Biochemist: Our target is a HigA2-like helix-turn-helix protein from a tailed phage. The site sets two demands at once: helix faces lined with leucine, isoleucine and alanine want greasy contact, while the lysine, arginines and histidine around them want polar or acidic partners. The binder is a nanobody, and both chains are numbered sequentially.

Target sequence: MSNNLYDLFEEDPTKASLLQVKAHVAIVIIQHVRASGLSQAEVGRLAKLTQPRVSELMRGRLHLFSLQALLNFAHRIGVPTNSACDGIQHVLRLG

Starting nanobody: QVQLQESGGGLVQAGGSLRLSCAASGTTSRILTMGWYRQAPGKERELVASIFPGGTTFYADSVKGRFTISRDNAKNTVYLQMNSLKPEDTAVYYCAVASSLGFLSAEDYDYWGQGTQVTVSS

Folding the sequences together gives this model.
Amino acid sequence: MSNNLYDLFEEDPTKASLLQVKAHVAIVIIQHVRASGLSQAEVGRLAKLTQPRVSELMRGRLHLFSLQALLNFAHRIGVPTNSACDGIQHVLRLG
Amino acid sequence: QVQLQESGGGLVQAGGSLRLSCAASGTTSRILTMGWYRQAPGKERELVASIFPGGTTFYADSVKGRFTISRDNAKNTVYLQMNSLKPEDTAVYYCAVASSLGFLSAEDYDYWGQGTQVTVSS
């Protein structure tokens, strides 16, 4: 009998593309905040989020955020749009 | 439950290369985030690299350009290719996986391997 065919790393390609975009946007945000030198309290004021919420993002807890929330966050803290899309353009192309 | 088995550690000269492997097995939750941590004597455990669904990667600054994380979904295996090794890379390397997208805090990883020693001699 073959081992359980439930692939532990298997991903639905459509879901994987969404998660890829989400992870990339979050990483750009985190790197932007680290480079800025802003405190989490200051980031919270800019992003209109509580400091504990900012802390969750900065710890990389991406399962707590929707893609829309991450994009709003990026916008509010001044992450350039081309920076947010760089590296995932292949996922975003429609055609 | 998920079990993780690391391999590929050892002794290597500075400037050399090693490839670590982490084979995962189990019958529970699908794994989303996979990563490698390391712990040097007297230091806290630190993230080395993470890989997400779709292939997005994250690296600690100290290893960027030298280390590459990858995965083979058909084999349920994650790899860490370590090139241009330095004595400062000497540590026990741990494979870790999560059923969530958390990656920067060790507390968000659900399953851990036993670790494999990497020693880089000058």
């Amino acid at each position: 009998m073959s081992n359980n065919l439930y692939d532990l790393f298997e991903e639905d390609p459509t879901k994987a593309s969404l998660l890829q975009v989400k992870a990339h946007v979050a990483i750009v945000i985190i790197q932007h905040v680290r480079a800025s030198g802003l405190s989490q309290a200051e980031v919270g004021r800019l992003a209109k989020l509580t400091q504990p919420r900012v802390s969750e993002l900065m710890r990389g807890r991406l399962h707590l955020f929707s893609l829309q929330a991450l994009l709003n966050f990026a916008h509010r803290i001044g992450v350039p749009t081309n920076s947010a899309c760089d590296g995932i353009q292949h996922v975003l192309r429609l055609g | 439950q998920v079990q993780l088995q690391e391999s590929g550690g050892g002794l290597v000269q500075a400037g050399g290369s090693l490839r670590l492997s982490c084979a995962a097995s189990g019958t529970t939750s699908r794994i989303l985030t996979m990563g490698w941590y390391r712990q040097a004597p007297g230091k806290e455990r630190e993230l080395v690299a993470s890989i997400f669904p779709g292939g997005t990667t994250f690296y600690a600054d100290s290893v960027k350009g030298r280390f590459t994380i990858s995965r083979d979904n058909a084999k349920n295996t994650v790899y860490l290719q370590m090139n241009s090794l330095k004595p400062e890379d000497t540590a026990v390397y741990y494979c870790a996986v999560a059923s969530s997208l958390g990656f920067l805090s060790a507390e968000d990883y659900d399953y851990w391997g036993q670790g494999t020693q990497v020693t880089v001699s000058s």

Structural biologist: Every pose and ranking we discuss here is calculated from predicted structures; none of it has been tested at the bench. "Higher" and "lower" therefore mean predicted binding relative to the parent sequence, the best design so far. On the target, Leu19, Ala23, Ile27, Ile30 and Leu62 form the nonpolar surface, with Lys22, Arg34, Arg59, Arg61 and His63 around it.

Biochemist: Take F58Y with F103V. In the binder, Phe58 of CDR2 rests on target Ile27, and Phe103 of CDR3 covers Gly60 and Leu62 while its backbone pairs with Gly60. What happens?

Structural biologist: The design ranks lower, and the parent sequence stays. The model can no longer place either residue with confidence. Valine is much smaller than phenylalanine and probably covers less of the nonpolar surface, but the pair doesn't show which change matters.

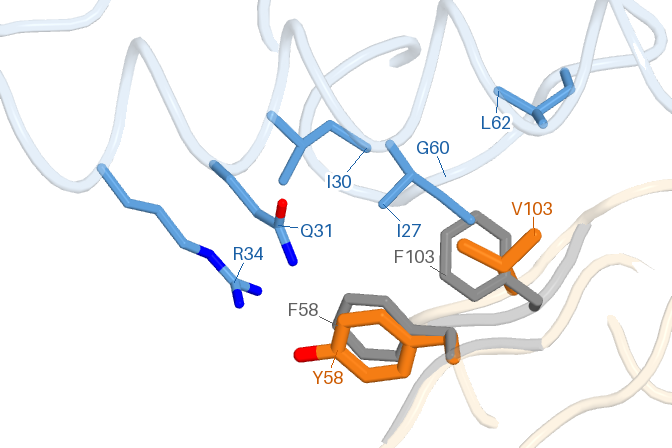
F58Y and F103V near target Ile27, Ile30, Gly60 and Leu62, laid onto the earlier pose, with old side chains gray, new ones orange and target residues blue. In every panel, a dashed line is a polar contact in that particular model; the text goes by what most predictions agree on, which may be fewer bonds.

Biochemist: Next, R30P, G54H, F58R and S100R together. Arg30 of CDR1 bonds to the backbone of target Glu10, the backbone of Gly54 in CDR2 bonds to Glu11 and Gln20, Phe58 sits on Ile27, and Ser100 of CDR3 touches His63.

Structural biologist: This one ranks far lower, so nothing is carried forward. No reliable placement survives for any of the four. One likely problem is Arg58, which sets a positive charge against nonpolar Ile27, in a region that already holds Arg34.

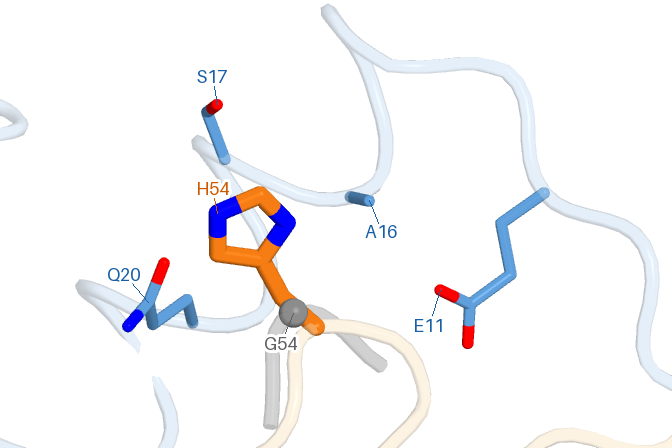
G54H beside target Glu11, Ala16 and Gln20, laid onto the earlier pose.

Biochemist: Now S29L, T56I, G102R and D108S. Ser29 grazes target Leu8, Thr56 lies on Ala23, Gly102 skims the loop from Gly60 to His63, and Asp108 forms a salt bridge with Arg61.

Structural biologist: Again the ranking falls far below the parent sequence, which we keep, and the predicted contacts become unreliable. Near Arg61 the design loses an acid and gains an arginine, so charge repulsion is a reasonable suspicion. The other two changes could contribute.

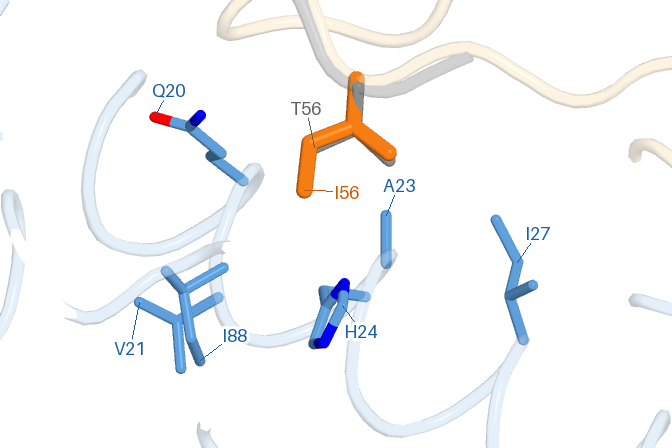
T56I beside target Gln20, Ala23 and Ile27, laid onto the earlier pose.

Biochemist: What of G102V with L104I, both in CDR3? Gly102 skims that same loop, and Leu104 contacts target Ile30, Arg59 and Gly60.

Structural biologist: The design ranks higher and becomes the new parent sequence. Val102 lightly touches Gly60, Arg61 and His63. Ile104 keeps Arg59 and Gly60 but gives up Ile30. Nearby, Leu101 loses Leu19 yet gains backbone pairing with Leu62 and His63, and Phe103 reaches Ile27. The extra backbone bonds may help explain the gain, which belongs to the pair.

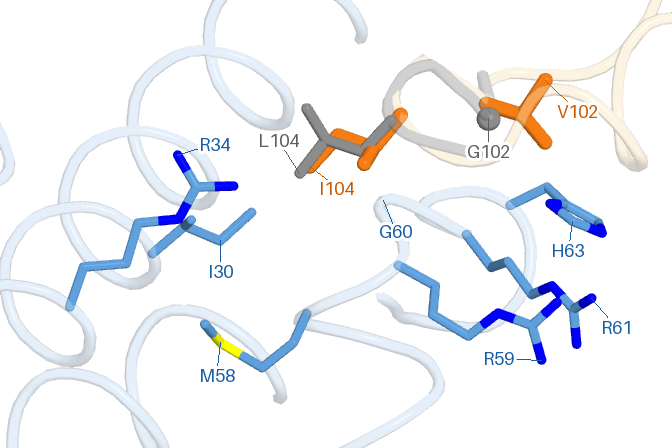
G102V and L104I beside target Arg59, Gly60, Arg61 and His63.

Biochemist: On that parent, F58Y returns, this time with S100L. Phe58 still sits on Ile27 and Ser100 on His63.

Structural biologist: The ranking is essentially unchanged, so the parent sequence stands. Tyr58 keeps Ile27 and adds a hydrogen bond to Arg34; Leu100 keeps His63. Tyrosine retains the aromatic ring, which probably explains why it is tolerated here.

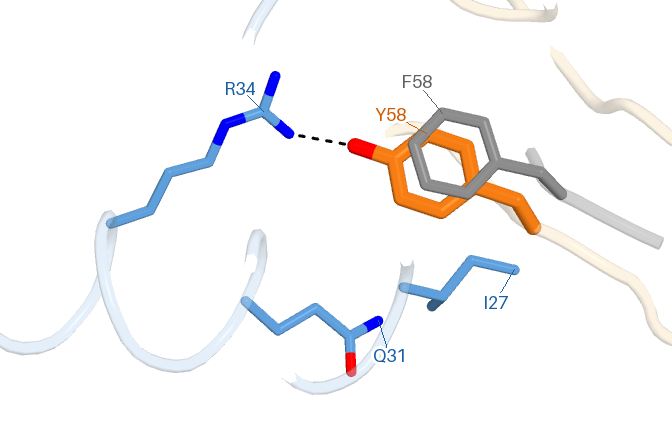
F58Y beside target Ile27, Gln31 and Arg34.

Biochemist: Consider R30S with I104M. The Arg30 side chain now bonds to the backbone of target Asp7, while Ile104 covers Arg59 and Gly60.

Structural biologist: It ranks far lower and is dropped. Ser30 has no lasting contact with the target, and Met104 holds Arg59 but not Gly60. Ile31 also loses its backbone pairing with Leu8. Serine is probably too short to replace arginine's reach, though methionine may share the blame.

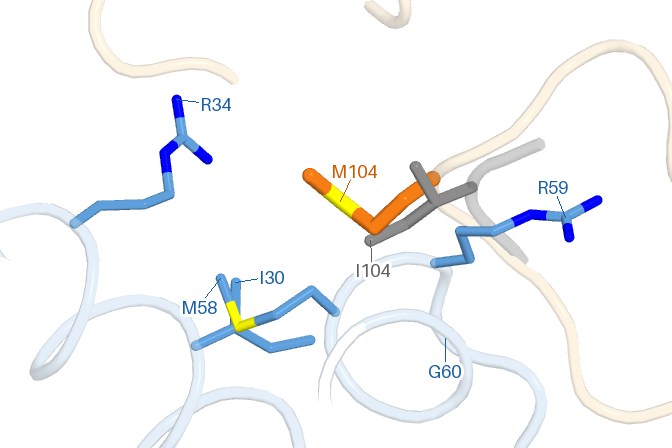
I104M beside target Ile30, Met58, Arg59 and Gly60.

Biochemist: Back in CDR2, P53K comes with T56S. Pro53 touches target Glu11, Ala16 and Leu19, and Thr56 touches Ala23.

Structural biologist: The result is far lower, with no trustworthy position for either new residue. The parent sequence remains. Lysine could in principle meet Glu11, but it also brings a charge to the nonpolar patch of Ala16 and Leu19, a likely cost.

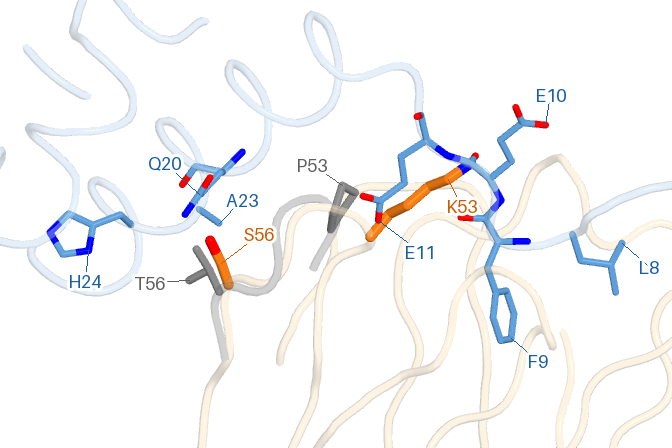
P53K and T56S beside target Glu11, Gln20 and Ala23, laid onto the earlier pose.

Biochemist: G54L and S100V add nonpolar bulk. Gly54 brushes target Ala16 and Gln20; Ser100 touches His63.

Structural biologist: Together they rank lower, and neither is kept. Leu54 does settle on Gln20, and Val100 still meets His63, but the whole binder moves. Framework residues Ala24, Asn73 and Asn76 all lose target Phe9. Leucine may simply be too large where glycine sat.

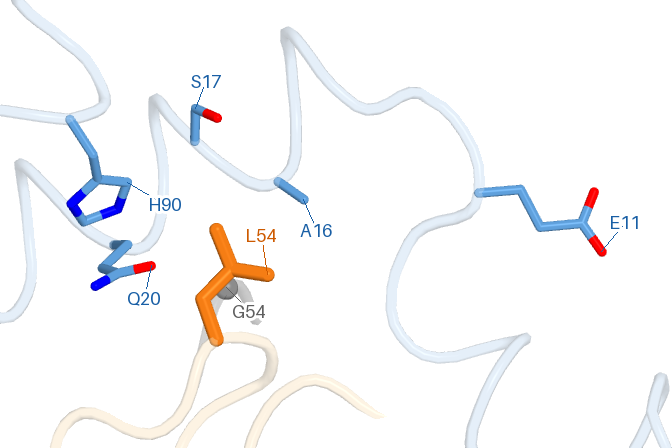
G54L beside target Glu11, Ala16 and Gln20.

Biochemist: Then V102G with I104A. Val102 lightly touches Gly60, Arg61 and His63, and Ile104 covers Arg59 and Gly60.

Structural biologist: This design lands far below the parent sequence, which is retained. Gly102 still skims the loop. Ala104 keeps Arg59, even pairing with its backbone, but loses Gly60. Both changes strip away nonpolar side chain, which likely weakens the fit despite the extra bond.

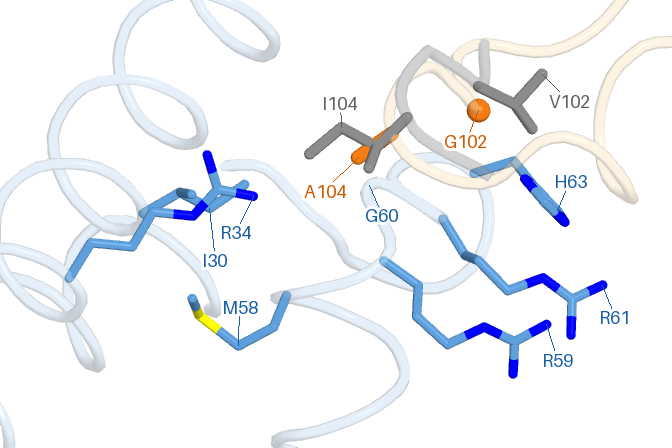
V102G and I104A beside target Arg59, Gly60, Arg61 and His63.

Biochemist: S100H arrives with E107Q. Ser100 touches His63, while Glu107 in CDR3 makes salt bridges with both Arg59 and Arg61.

Structural biologist: The pair ranks lower and goes no further. His100 keeps its contact with His63, but Gln107 has no stable partner on the target. Glutamine is neutral and cannot form those salt bridges, the likeliest reason for the drop.

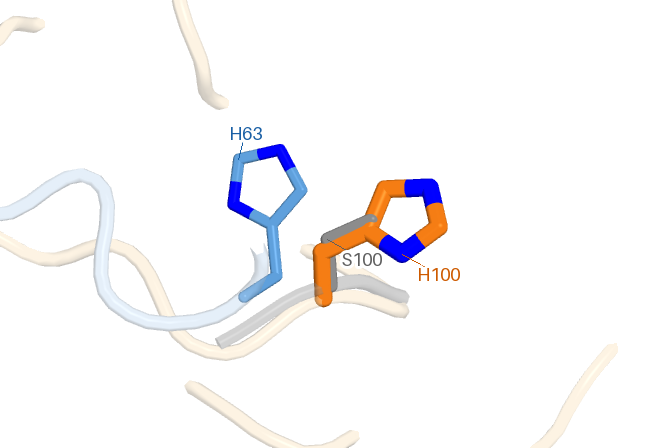
S100H beside target His63.

Biochemist: How about I31Q with S105Q? Ile31 of CDR1 contacts target Leu8 and Phe9 and pairs with the backbone of Leu8; Ser105 of CDR3 pairs with the backbone of Arg59.

Structural biologist: Far lower, and the predicted interface becomes uncertain at both positions. The parent sequence is unchanged. Glutamine is a poor match for nonpolar Leu8 and Phe9, which may account for part of it; the share due to S105Q is unknown.

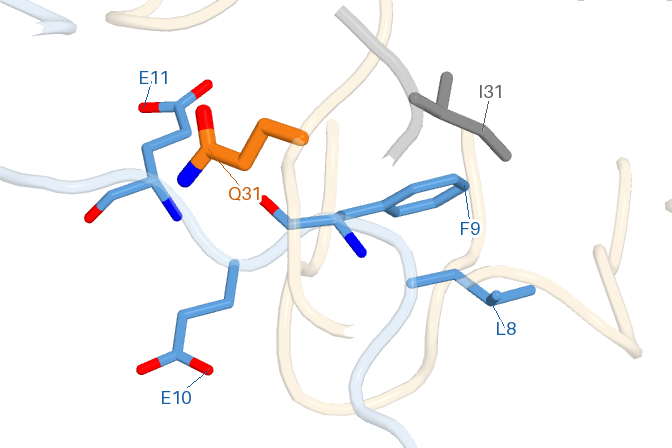
I31Q beside target Leu8, Phe9 and Glu10, laid onto the earlier pose.

Biochemist: I104M is tried again, now with S105T. Ile104 covers Arg59 and Gly60, and Ser105 has its backbone pairing with Arg59.

Structural biologist: There is no real movement in rank, so the parent sequence holds its place. Met104 makes the same two contacts. Thr105 bonds to the backbone of Arg59 through its side chain instead. Methionine is also nonpolar and of similar size, which probably makes the exchange tolerable.

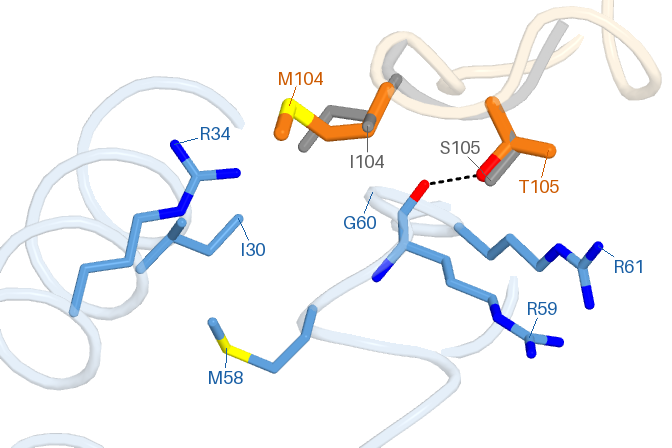
I104M and S105T beside target Arg59, Gly60 and Arg61.

Biochemist: Four changes follow: R30K, I31Y, L32P and F58Y. Arg30 bonds to the backbone of Asp7, Ile31 meets Leu8 and Phe9, Leu32 lies on Leu19, and Phe58 on Ile27.

Structural biologist: The design ranks far lower and is set aside, with none of the four placed convincingly. Since F58Y made little difference beside S100L, suspicion falls on the three CDR1 changes. The data cannot separate them.

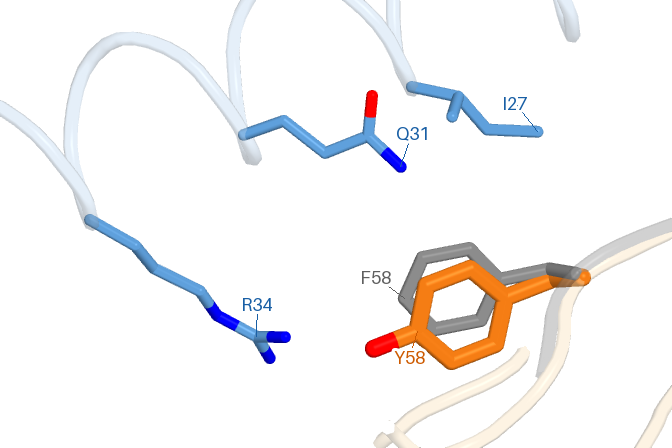
F58Y beside target Ile27, Gln31 and Arg34, laid onto the earlier pose.

Biochemist: T33I in CDR1 and A106P in CDR3 are different: neither Thr33 nor Ala106 has a steady contact with the target.

Structural biologist: The pair ranks higher and is carried into the parent sequence. The new residues still don't contact the target. Around them, Phe52 gains Leu62 and Leu101 regains Leu19, while Leu32 loses Leu19 and Ser100 loses His63. That mixed exchange doesn't clearly explain the gain.

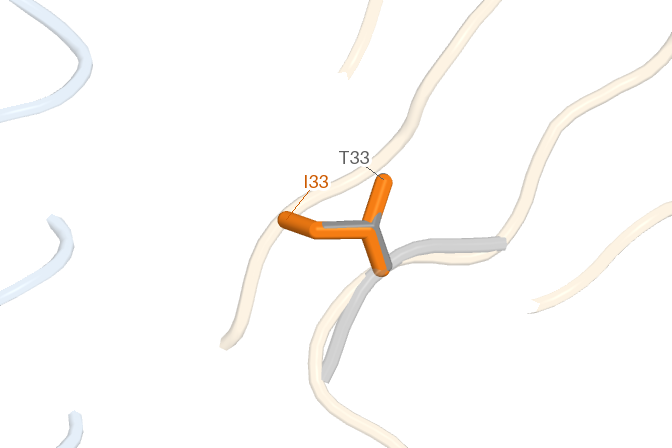
T33I, with no target residue close enough to be drawn.

Biochemist: S99T and S105T come next. Ser99 makes no steady contact; Ser105 bonds to the backbone of Arg59 through both its backbone and its side chain.

Structural biologist: Here the design ranks higher, and both changes join the parent sequence. Thr105 keeps both bonds, and Thr99 remains without a contact. Val102 loses His63 and Glu107 loses its salt bridge with Arg61, so the contacts offer no reason for the improvement.

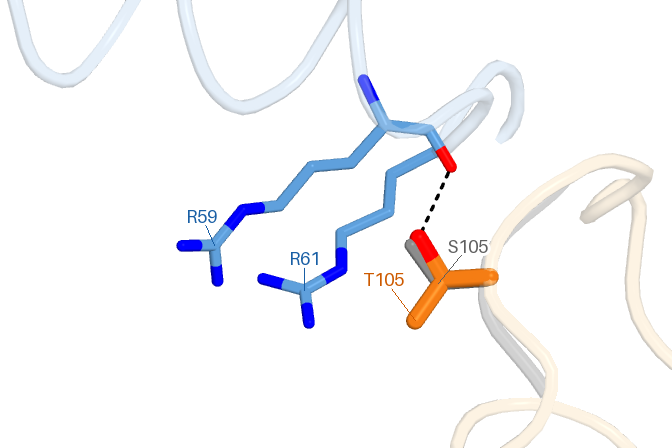
S105T beside target Arg59 and Arg61.

Biochemist: L32K is paired with A98S. Leu32 now lies against target Glu10, and Ala98 has no steady contact.

Structural biologist: The ranking drops far below the parent sequence, which stays. Lys32 does form a salt bridge with Glu10, but Arg30 loses its own with that residue. One charge pair replaces another while a nonpolar side chain disappears, a plausible net loss. Ser98 touches nothing.

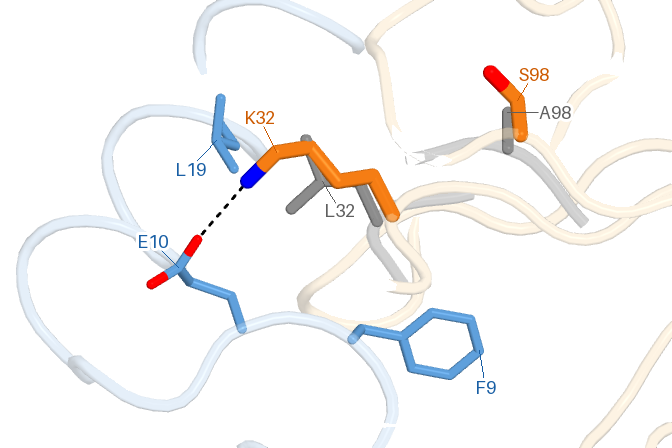
L32K and A98S near target Phe9, Glu10 and Leu19.

Biochemist: T56V and I104M are combined. Thr56 rests on Ala23, and Ile104 on Arg59 and Gly60.

Structural biologist: Far lower, so neither is adopted. Met104 keeps both contacts, but Val56 touches Gln20 instead of Ala23, and Thr105 loses its backbone pairing with Arg59. Methionine was tolerated beside S105T, so Val56, which lacks threonine's hydroxyl, is the likelier problem, though not a proven one.

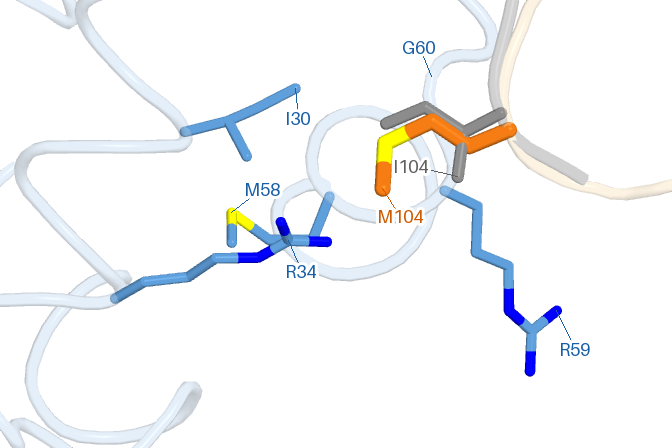
I104M beside target Ile30, Arg59 and Gly60.

Biochemist: Finally in this conversation, T57A, A98S, S100G and L101E. Thr57 grazes Ile27, Ala98 and Ser100 have no steady contact, and Leu101 covers Leu19, Leu62 and His63, with backbone pairing to the latter two.

Structural biologist: This combination ranks higher and replaces the parent sequence. Glu101 keeps all of Leu101's contacts and adds a salt bridge with Lys22. The binder shifts: Leu32 and Phe52 reach Leu19 and Phe58 reaches Ile30, while Arg30 loses Glu10 and Ile31 loses Leu8. The new charge pair is a sensible explanation, but the four changes were not separated.

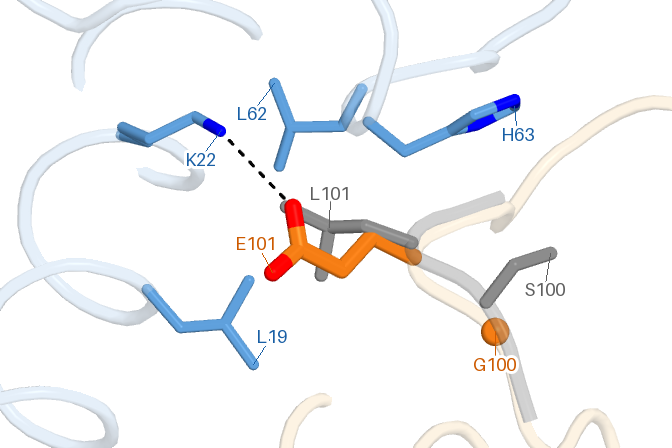
S100G and L101E near target Leu19, Lys22, Leu62 and His63.

Biochemist: Which sequence is best overall, and how does it compare with the start?

Structural biologist: It is this latest design, which carries every adopted change and ranks far higher than the starting nanobody, with a confidently predicted interface.

Best design: QVQLQESGGGLVQAGGSLRLSCAASGTTSRILIMGWYRQAPGKERELVASIFPGGTAFYADSVKGRFTISRDNAKNTVYLQMNSLKPEDTAVYYCAVSTGEVFITPEDYDYWGQGTQVTVSS

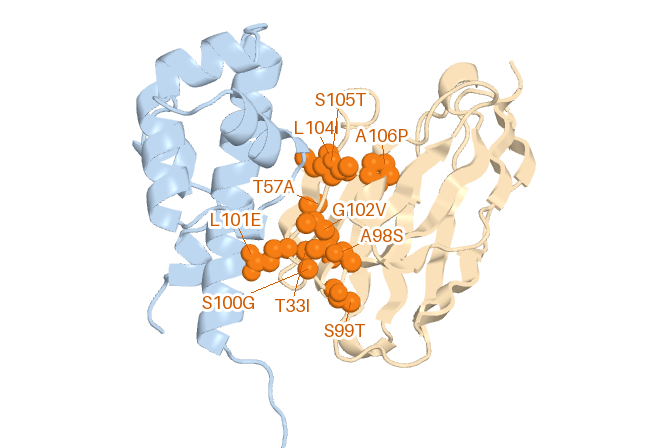
The whole final complex, with the target pale blue, the binder pale orange, and side chains that differ from the start shown as orange spheres.

Biochemist: So what does this target want from a binder?

Structural biologist: The predictions favor a nonpolar core. Phe52, Pro53, Phe58 and Phe103 cover Leu19, Ala23, Ile27, Ile30 and Leu62, with Leu32 adding to Leu19. Position 58 wants an aromatic ring: tyrosine held rank in one pairing, whereas arginine appeared only in a design that fell far. Position 103 probably wants phenylalanine's size.

Biochemist: And around that core?

Structural biologist: Acids suit the basic rim: Glu101 for Lys22 and Asp108 for Arg61. Glu107 also helped in an earlier pose, though it is not among the final design's main contacts. Position 104 favors isoleucine; methionine gives mixed results, and alanine came with a large drop. At 105, a small hydroxyl residue bonds well to the backbone of Arg59. Keep threonine at 56, since all three designs that replaced it ranked far lower, always with other changes alongside.

Biochemist: What should be avoided?

Structural biologist: Lysine at 32 or 53, bulk at 54, and arginine near Arg61 all appear in designs that lost rank, though each had company. And some gains, such as T33I with A106P, came from residues that never touch the target, so contacts alone don't tell the whole story.